Shaping a nanobody against IraM

The target is the anti-adapter protein IraM from Enterobacteriaceae: MEWIVIDTVICSSSGITFSTVWNKIKLILWYQSDVFLPPGSTFTPINSGIIMNNKQIPLTIYNVTPFNKRFWYLIKNNKDCPGKSVKTKSICPNNQCMLTICPYGLYK

The starting binder is a nanobody of 118 residues: QVQLQESGGGLVQAGGSLRLSCAASGYTISRGFMGWYRQAPGKEREFVAAIDSFGVTDYADSVKGRFTISRDNAKNTVYLQMNSLKPEDTAVYYCAALNISILSFAYWGQGTQVTVSS

Modelled complex:
Amino acid sequence: MEWIVIDTVICSSSGITFSTVWNKIKLILWYQSDVFLPPGSTFTPINSGIIMNNKQIPLTIYNVTPFNKRFWYLIKNNKDCPGKSVKTKSICPNNQCMLTICPYGLYK
Amino acid sequence: QVQLQESGGGLVQAGGSLRLSCAASGYTISRGFMGWYRQAPGKEREFVAAIDSFGVTDYADSVKGRFTISRDNAKNTVYLQMNSLKPEDTAVYYCAALNISILSFAYWGQGTQVTVSS
């Protein structure tokens, strides 16, 4: 089952990467990986990461959300990830996020 | 062991409404990613609606404005409110839950039939 990467944004300050991906449904993946997933690339998810270009690449998925144009626009314009503008009592949408602060002010 | 059980299907006149329910066990809906899919005879299964752990929803274009996905975390149950039903909505409706680790809807209910007469 192959997924297509539409767009990818890296939050360098938190190490969280966001990709919009497509396979009959459009999703936003919240993940950590040492490998950048370029737009147009394809991959197959597996338990330990993904398979891309016949190579197994480690990748940890923190969360999956439906695609939302407004949310994606905010992610692209805030490349320093969720902790940029909100402190204390801000909770990342991903229950397993290593950050205590989400850039959009959402609770856990 | 994850189990999903749909209910609420039936026969309805065009323009009518139905509410589907999906009760889950072994999967915590409030922390998960849930979806509704449907399959008409001779067609591929298609996406209808989804709700994530934050309550954020998404819909197929063909059902936007007519269908609403919701959930009751205390009952561990997801709902699909279907309004303004059309004959094209006739299908078996499936509840599905995402296994995030493999990005796959790994858990499915047995489905519930919805039939919309003209």
């Amino acid at each position: 089952m192959e997924w297509i990467v539409i767009d990818t944004v890296i939050c360098s300050s938190s190490g969280i990467t966001f990709s919009t991906v497509w396979n009959k449904i459009k999703l936003i993946l919240w993940y950590q990986s040492d490998v950048f997933l370029p737009p147009g690339s394809t991959f197959t998810p597996i338990n330990s990461g993904i398979i891309m270009n016949n190579k197994q690449i480690p990748l940890t998925i923190y969360n999956v959300t439906p695609f939302n144009k407004r949310f994606w626009y905010l992610i692209k314009n805030n490349k320093d990830c969720p902790g940029k503008s909100v402190k204390t009592k801000s909770i990342c949408p991903n229950n397993q996020c290593m950050l205590t602060i989400c850039p959009y002010g959402l609770y856990k | 062991q994850v189990q999903l059980q749909e209910s609420g299907g039936g026969l309805v006149q065009a323009g009518g409404s139905l509410r589907l329910s999906c009760a889950a066990s072994g999967y915590t809906i409030s922390r998960g990613f849930m979806g509704w899919y449907r399959q008409a005879p001779g067609k591929e299964r298609e996406f209808v609606a989804a709700i994530d752990s934050f309550g954020v929803t998404d819909y197929a274009d063909s059902v936007k404005g007519r269908f609403t996905i919701s959930r009751d975390n205390a009952k561990n149950t997801v709902y699909l409110q279907m309004n303004s039903l059309k004959p094209e909505d006739t299908a078996v409706y499936y509840c599905a839950a995402l296994n995030i680790s493999i990005l796959s809807f790994a858990y499915w209910g047995q489905g519930t039939q919805v039939t919309v007469s003209s």

The site lies mostly on IraM's strands. It includes a hydrophobic patch formed by W3, L29, F43 and P45, a stretch running from I61 to P66, and the nearby I25, L27 and W30. The nanobody meets it with its three binding loops, CDR1 to CDR3, and part of its framework. Numbering is sequential along each chain and follows no antibody scheme.

All structures and outcomes here are computed predictions, not laboratory measurements. Each variant changes the running best nanobody and is compared with it.

Problem: In CDR3, L103 rests against IraM's W3, L29, F43, P45 and V64. What does L103W do?

Solution: It is predicted to destabilize the complex, and the variant cannot be placed reliably on the target. Tryptophan is hydrophobic too, but its double ring is probably too large for this patch.

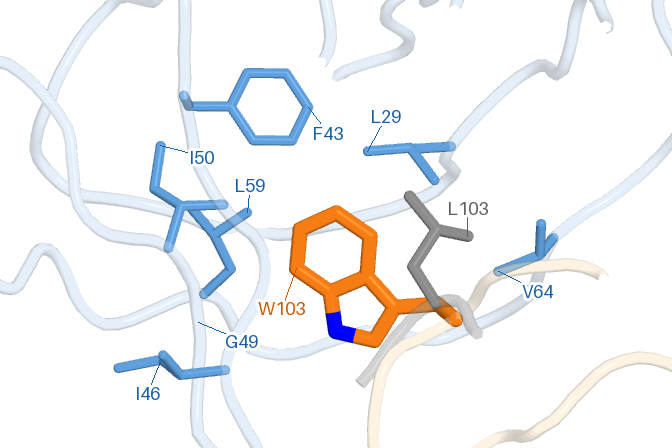
L103W beside IraM's L29, F43 and V64, with the old side chain gray, the new one orange and target residues blue. Here and below, any dashes link polar atoms that lie close in one sampled model; the text counts only contacts that most of the models share.

Problem: In CDR2, F54 lies on target T65 and V56 grazes target P66, while L98 in CDR3 contacts target V64. How do F54M, V56D and L98Y fare together?

Solution: This trio is predicted to destabilize the complex, with no dependable binding position. A new charge beside a nonpolar proline could be costly, but the three effects cannot be separated.

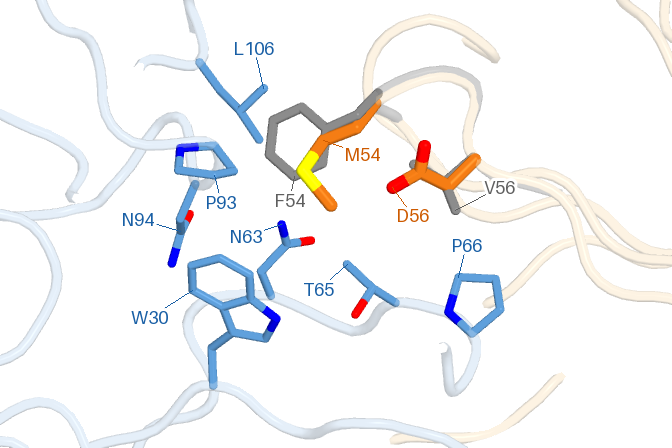
F54M and V56D near IraM's W30, T65 and P66, with the variant laid onto the earlier pose.

Problem: D52 in CDR2 touches IraM's T65 and P66. In CDR3, I100 touches target I61 and V64, and I102 touches target I46 and N47. What follows from D52S, I100Q and I102L?

Solution: Together they are predicted to stabilize the complex, and the variant becomes the running best. S52 keeps target T65, L102 keeps target I46, and Q100 adds target N63 to the old partners at its position. Binder V56 now leans on IraM's P66, while L103 loses target V64. Removing a charge from a packed surface may help, as may setting a polar glutamine beside an asparagine, though no single change can claim the gain.

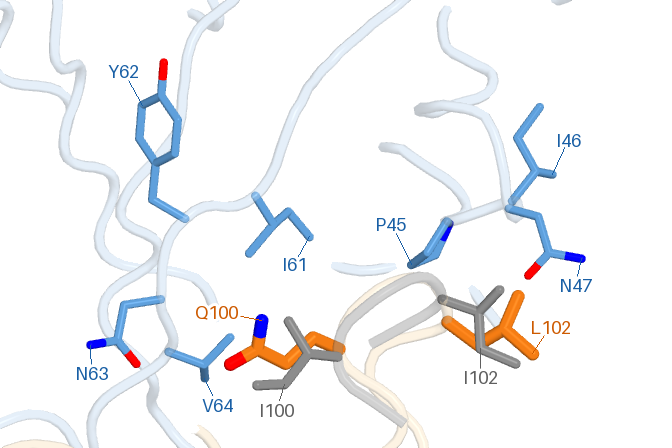
I100Q and I102L with IraM's I46, N47, I61, N63 and V64.

Problem: In this design, CDR2's F54 sits against target W30, N63 and I101. What is the effect of F54L?

Solution: The change is predicted to stabilize the complex and is carried forward. L54 contacts IraM's W30 and T65. A smaller, branched side chain probably fits between them better than a flat ring.

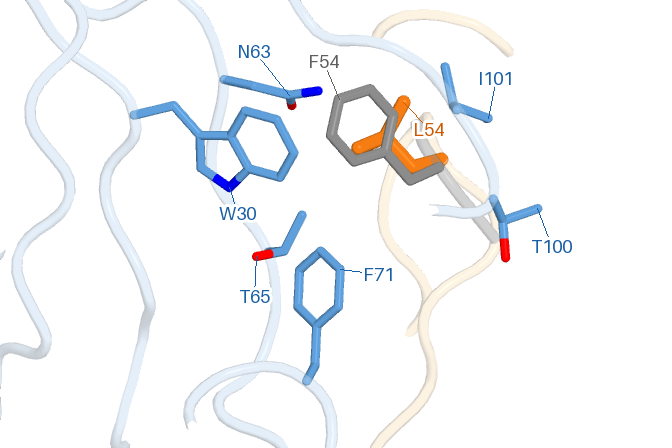
F54L among IraM's W30, N63, T65 and I101.

Problem: Within CDR2, S53 hydrogen-bonds to target N63, L54 touches target W30 and T65, and V56 touches target P66. What happens with S53G, L54R and V56I?

Solution: The set is predicted to destabilize the complex greatly, and the nanobody docks differently. G53 has no lasting contact, while R54 and I56 only brush IraM's T100 and M98, respectively. Losing the serine hydroxyl and replacing leucine with a charged residue may unseat the loop.

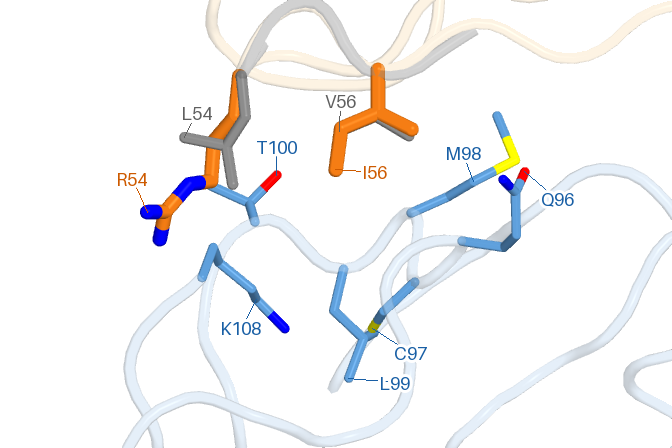
L54R and V56I near IraM's M98 and T100, with the old binder laid onto the variant's pose.

Problem: S52 in CDR2 contacts target T65. In CDR3, S101 skims target P45, I46 and N47, and L102 rests on target I46. How does a variant with S52W, S101N and L102N compare?

Solution: It is predicted to destabilize the complex severely, and no trustworthy arrangement emerges. Tryptophan may crowd the space that serine occupied, and N102 gives up a hydrophobic side chain, but neither cause is isolated.

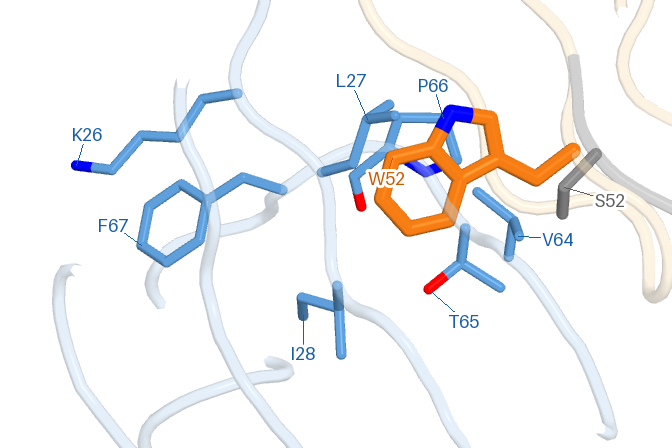
S52W near IraM's L27, T65 and P66, with the variant laid onto the earlier pose.

Problem: CDR2's V56 lies against target P66. What does V56I do alone?

Solution: Isoleucine is predicted to stabilize the complex and joins the running best. I56 reaches both T65 and P66 on IraM, and binder S52 also gains contact with that proline. The extra carbon likely fills a small gap. The earlier loss in a variant containing V56I therefore probably came from its companions, S53G and L54R.

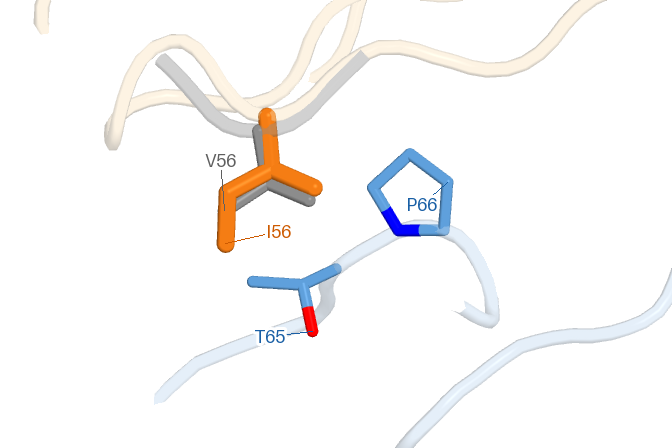
V56I beside IraM's T65 and P66.

Problem: In CDR2, L54 contacts target W30 and T65, and G55 has no regular partner. CDR3's L103 now touches target W3, L29, F43, P45, I61 and V64. What comes of L54Y, G55D and L103W?

Solution: These changes are predicted to destabilize the complex strongly, leaving its geometry uncertain. L103W is a suspect from its earlier showing, although the other two may contribute.

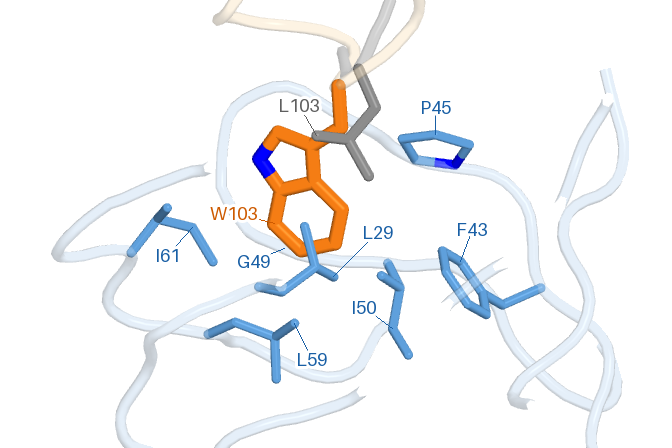
L103W with IraM's L29, F43, P45 and I61.

Problem: With L103 on that same hydrophobic patch, how does L103W alone behave in the current running best?

Solution: By itself it is predicted to destabilize the complex strongly, again without a reliable placement. The changes adopted since the start have evidently not made room for tryptophan, which suggests a limit set by the patch's shape.

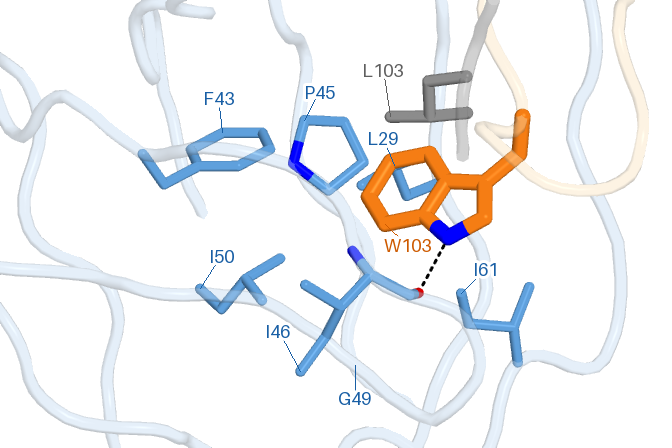
L103W amid IraM's L29, F43, P45, I46 and I61.

Problem: CDR2's L54 sits against target W30 and T65. What about L54Y on its own?

Solution: Tyrosine is predicted to destabilize the complex by a wide margin. Y54 keeps target W30 but loses T65, and binder S52 slips off target P66. Leucine has now outperformed both phenylalanine and tyrosine, so an aromatic ring probably keeps this loop from seating closely.

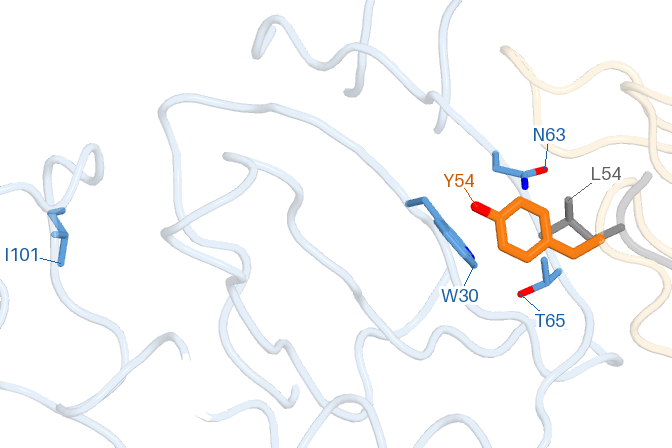
L54Y near IraM's W30, N63 and T65.

Problem: T57 in CDR2 makes only glancing contact with target P66. Where does T57I lead?

Solution: The change is predicted to destabilize the complex, even though I57 shows a backbone hydrogen bond to target N68. The contacts do not explain this result.

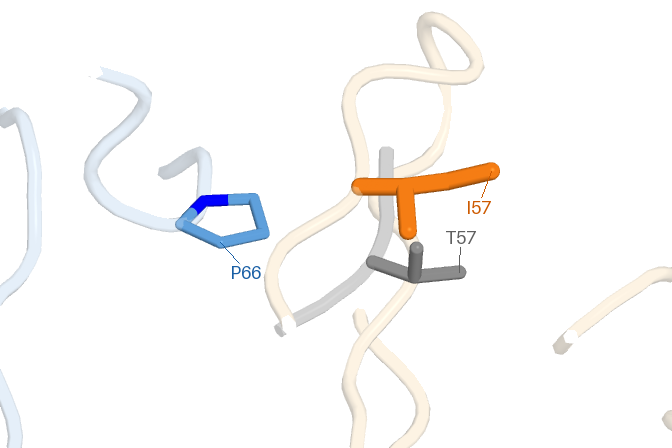
T57I beside IraM's P66.

Problem: In CDR1, F33 spans target L27, V64, T65 and P66. How does F33M fare?

Solution: Methionine is predicted to destabilize the complex. It touches the same residues, so the difference may lie in the quality of the fit. A rigid ring can present a broad face to proline, whereas a flexible chain covers less and gives up more freedom on binding.

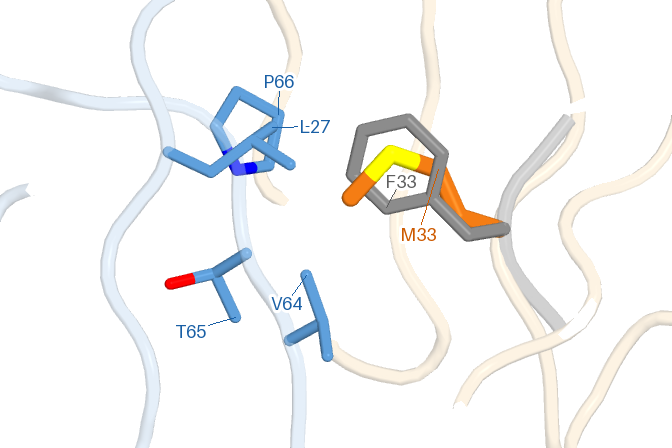
F33M against IraM's L27, V64, T65 and P66.

Problem: CDR2's S53 forms a hydrogen bond with target N63. What does S53N bring?

Solution: It is predicted to leave the complex about as stable as before, so serine stays. N53 preserves the hydrogen bond, and binder L54 picks up target T100. Either small polar side chain seems able to do this job.

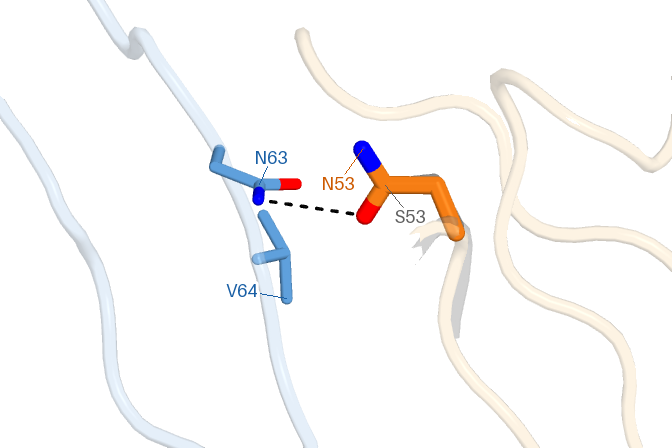
S53N next to IraM's N63 and V64.

Problem: CDR1's F33 covers target L27, V64, T65 and P66. In CDR3, L98 touches target V64, while Q100 contacts target I61 and V64 and hydrogen-bonds to the I61 backbone. What results from F33M, L98F and Q100I?

Solution: The combination is predicted to destabilize the complex. M33 loses target V64, F98 adds target L27, and I100 touches target I61, N63 and V64 without the hydrogen bond. Elsewhere, binder S104 gains target M1, but L102 loses target I46 and L103 loses target V64. F33M was already unfavorable alone, so the missing hydrogen bond is only a possible further cost.

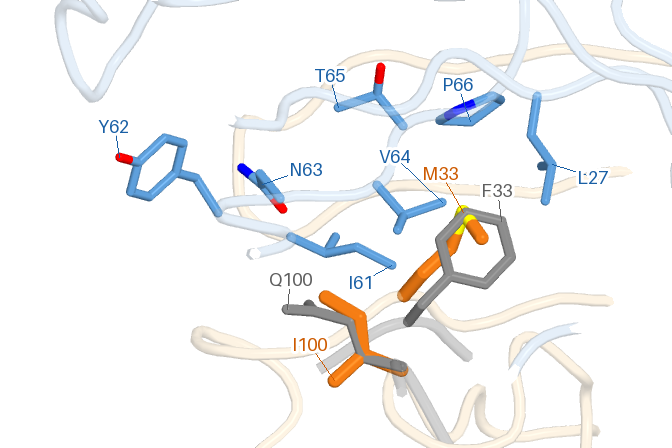
F33M and Q100I with IraM's L27 and the stretch from I61 to P66.

Problem: A50 in CDR2 lies just within reach of target P66. What is the effect of A50Y?

Solution: This change is predicted to destabilize the complex greatly. Y50 presses on IraM's I25 and P66, but framework residue F47 loses target I25, S52 loses target P66, and L103 loses target V64. The large ring appears to win its contacts by displacing others.

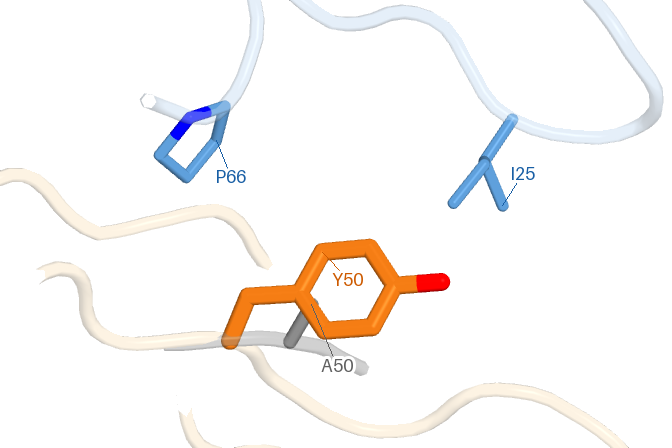
A50Y beside IraM's I25 and P66.

Problem: In CDR2, S53 hydrogen-bonds to target N63 and T57 grazes target P66, while CDR3's L103 occupies the hydrophobic patch. How do S53N, T57I and L103W act together?

Solution: They are predicted to destabilize the complex severely, and no binding mode can be assigned with confidence. The single changes point to L103W as the likely main cause, with T57I perhaps adding to it.

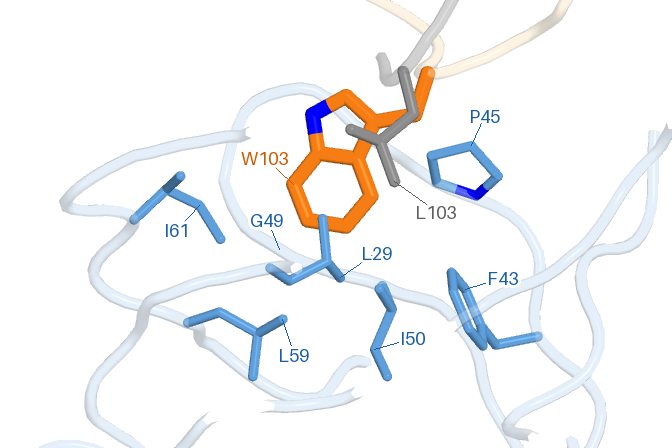
L103W near IraM's L29, F43, P45 and I61.

The best design overall carries D52S, F54L, V56I, I100Q and I102L: QVQLQESGGGLVQAGGSLRLSCAASGYTISRGFMGWYRQAPGKEREFVAAISSLGITDYADSVKGRFTISRDNAKNTVYLQMNSLKPEDTAVYYCAALNQSLLSFAYWGQGTQVTVSS

Its complex is predicted to be far more stable than the starting one, although confidence in the modelled interface is only moderate.

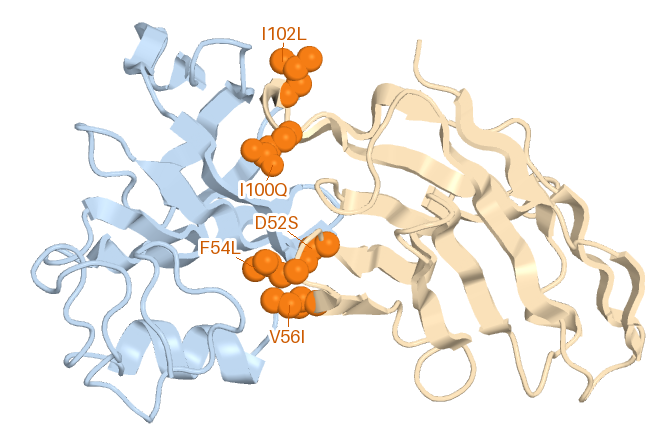
The whole final complex, with IraM pale blue, the nanobody pale orange and side chains that differ from the start as orange spheres.

The predictions favor a binder that meets IraM with closely fitted hydrophobic side chains. Leucine at binder position 103 suits the patch around target W3, L29, F43 and P45, and phenylalanine at 33 suits target L27 and V64 through P66. In CDR2, they favor leucine at 54 against target W30 and T65, and isoleucine at 56 against target T65 and P66. Binder F47, D58, L98 and L102 add supporting contacts, though none is tested alone.

Polar side chains fit where the target offers a hydrogen bond: serine or asparagine at binder position 53 for target N63, and glutamine at 100 for the backbone of target I61. That glutamine and the small, neutral serine at 52 are supported only as part of a group of changes.

The main thing the predictions disfavor is misplaced bulk, above all tryptophan at 103 and tyrosine at 50 or 54. Methionine at 33 and isoleucine at 57 are also predicted to cost stability, even though one keeps its contacts and the other gains a hydrogen bond.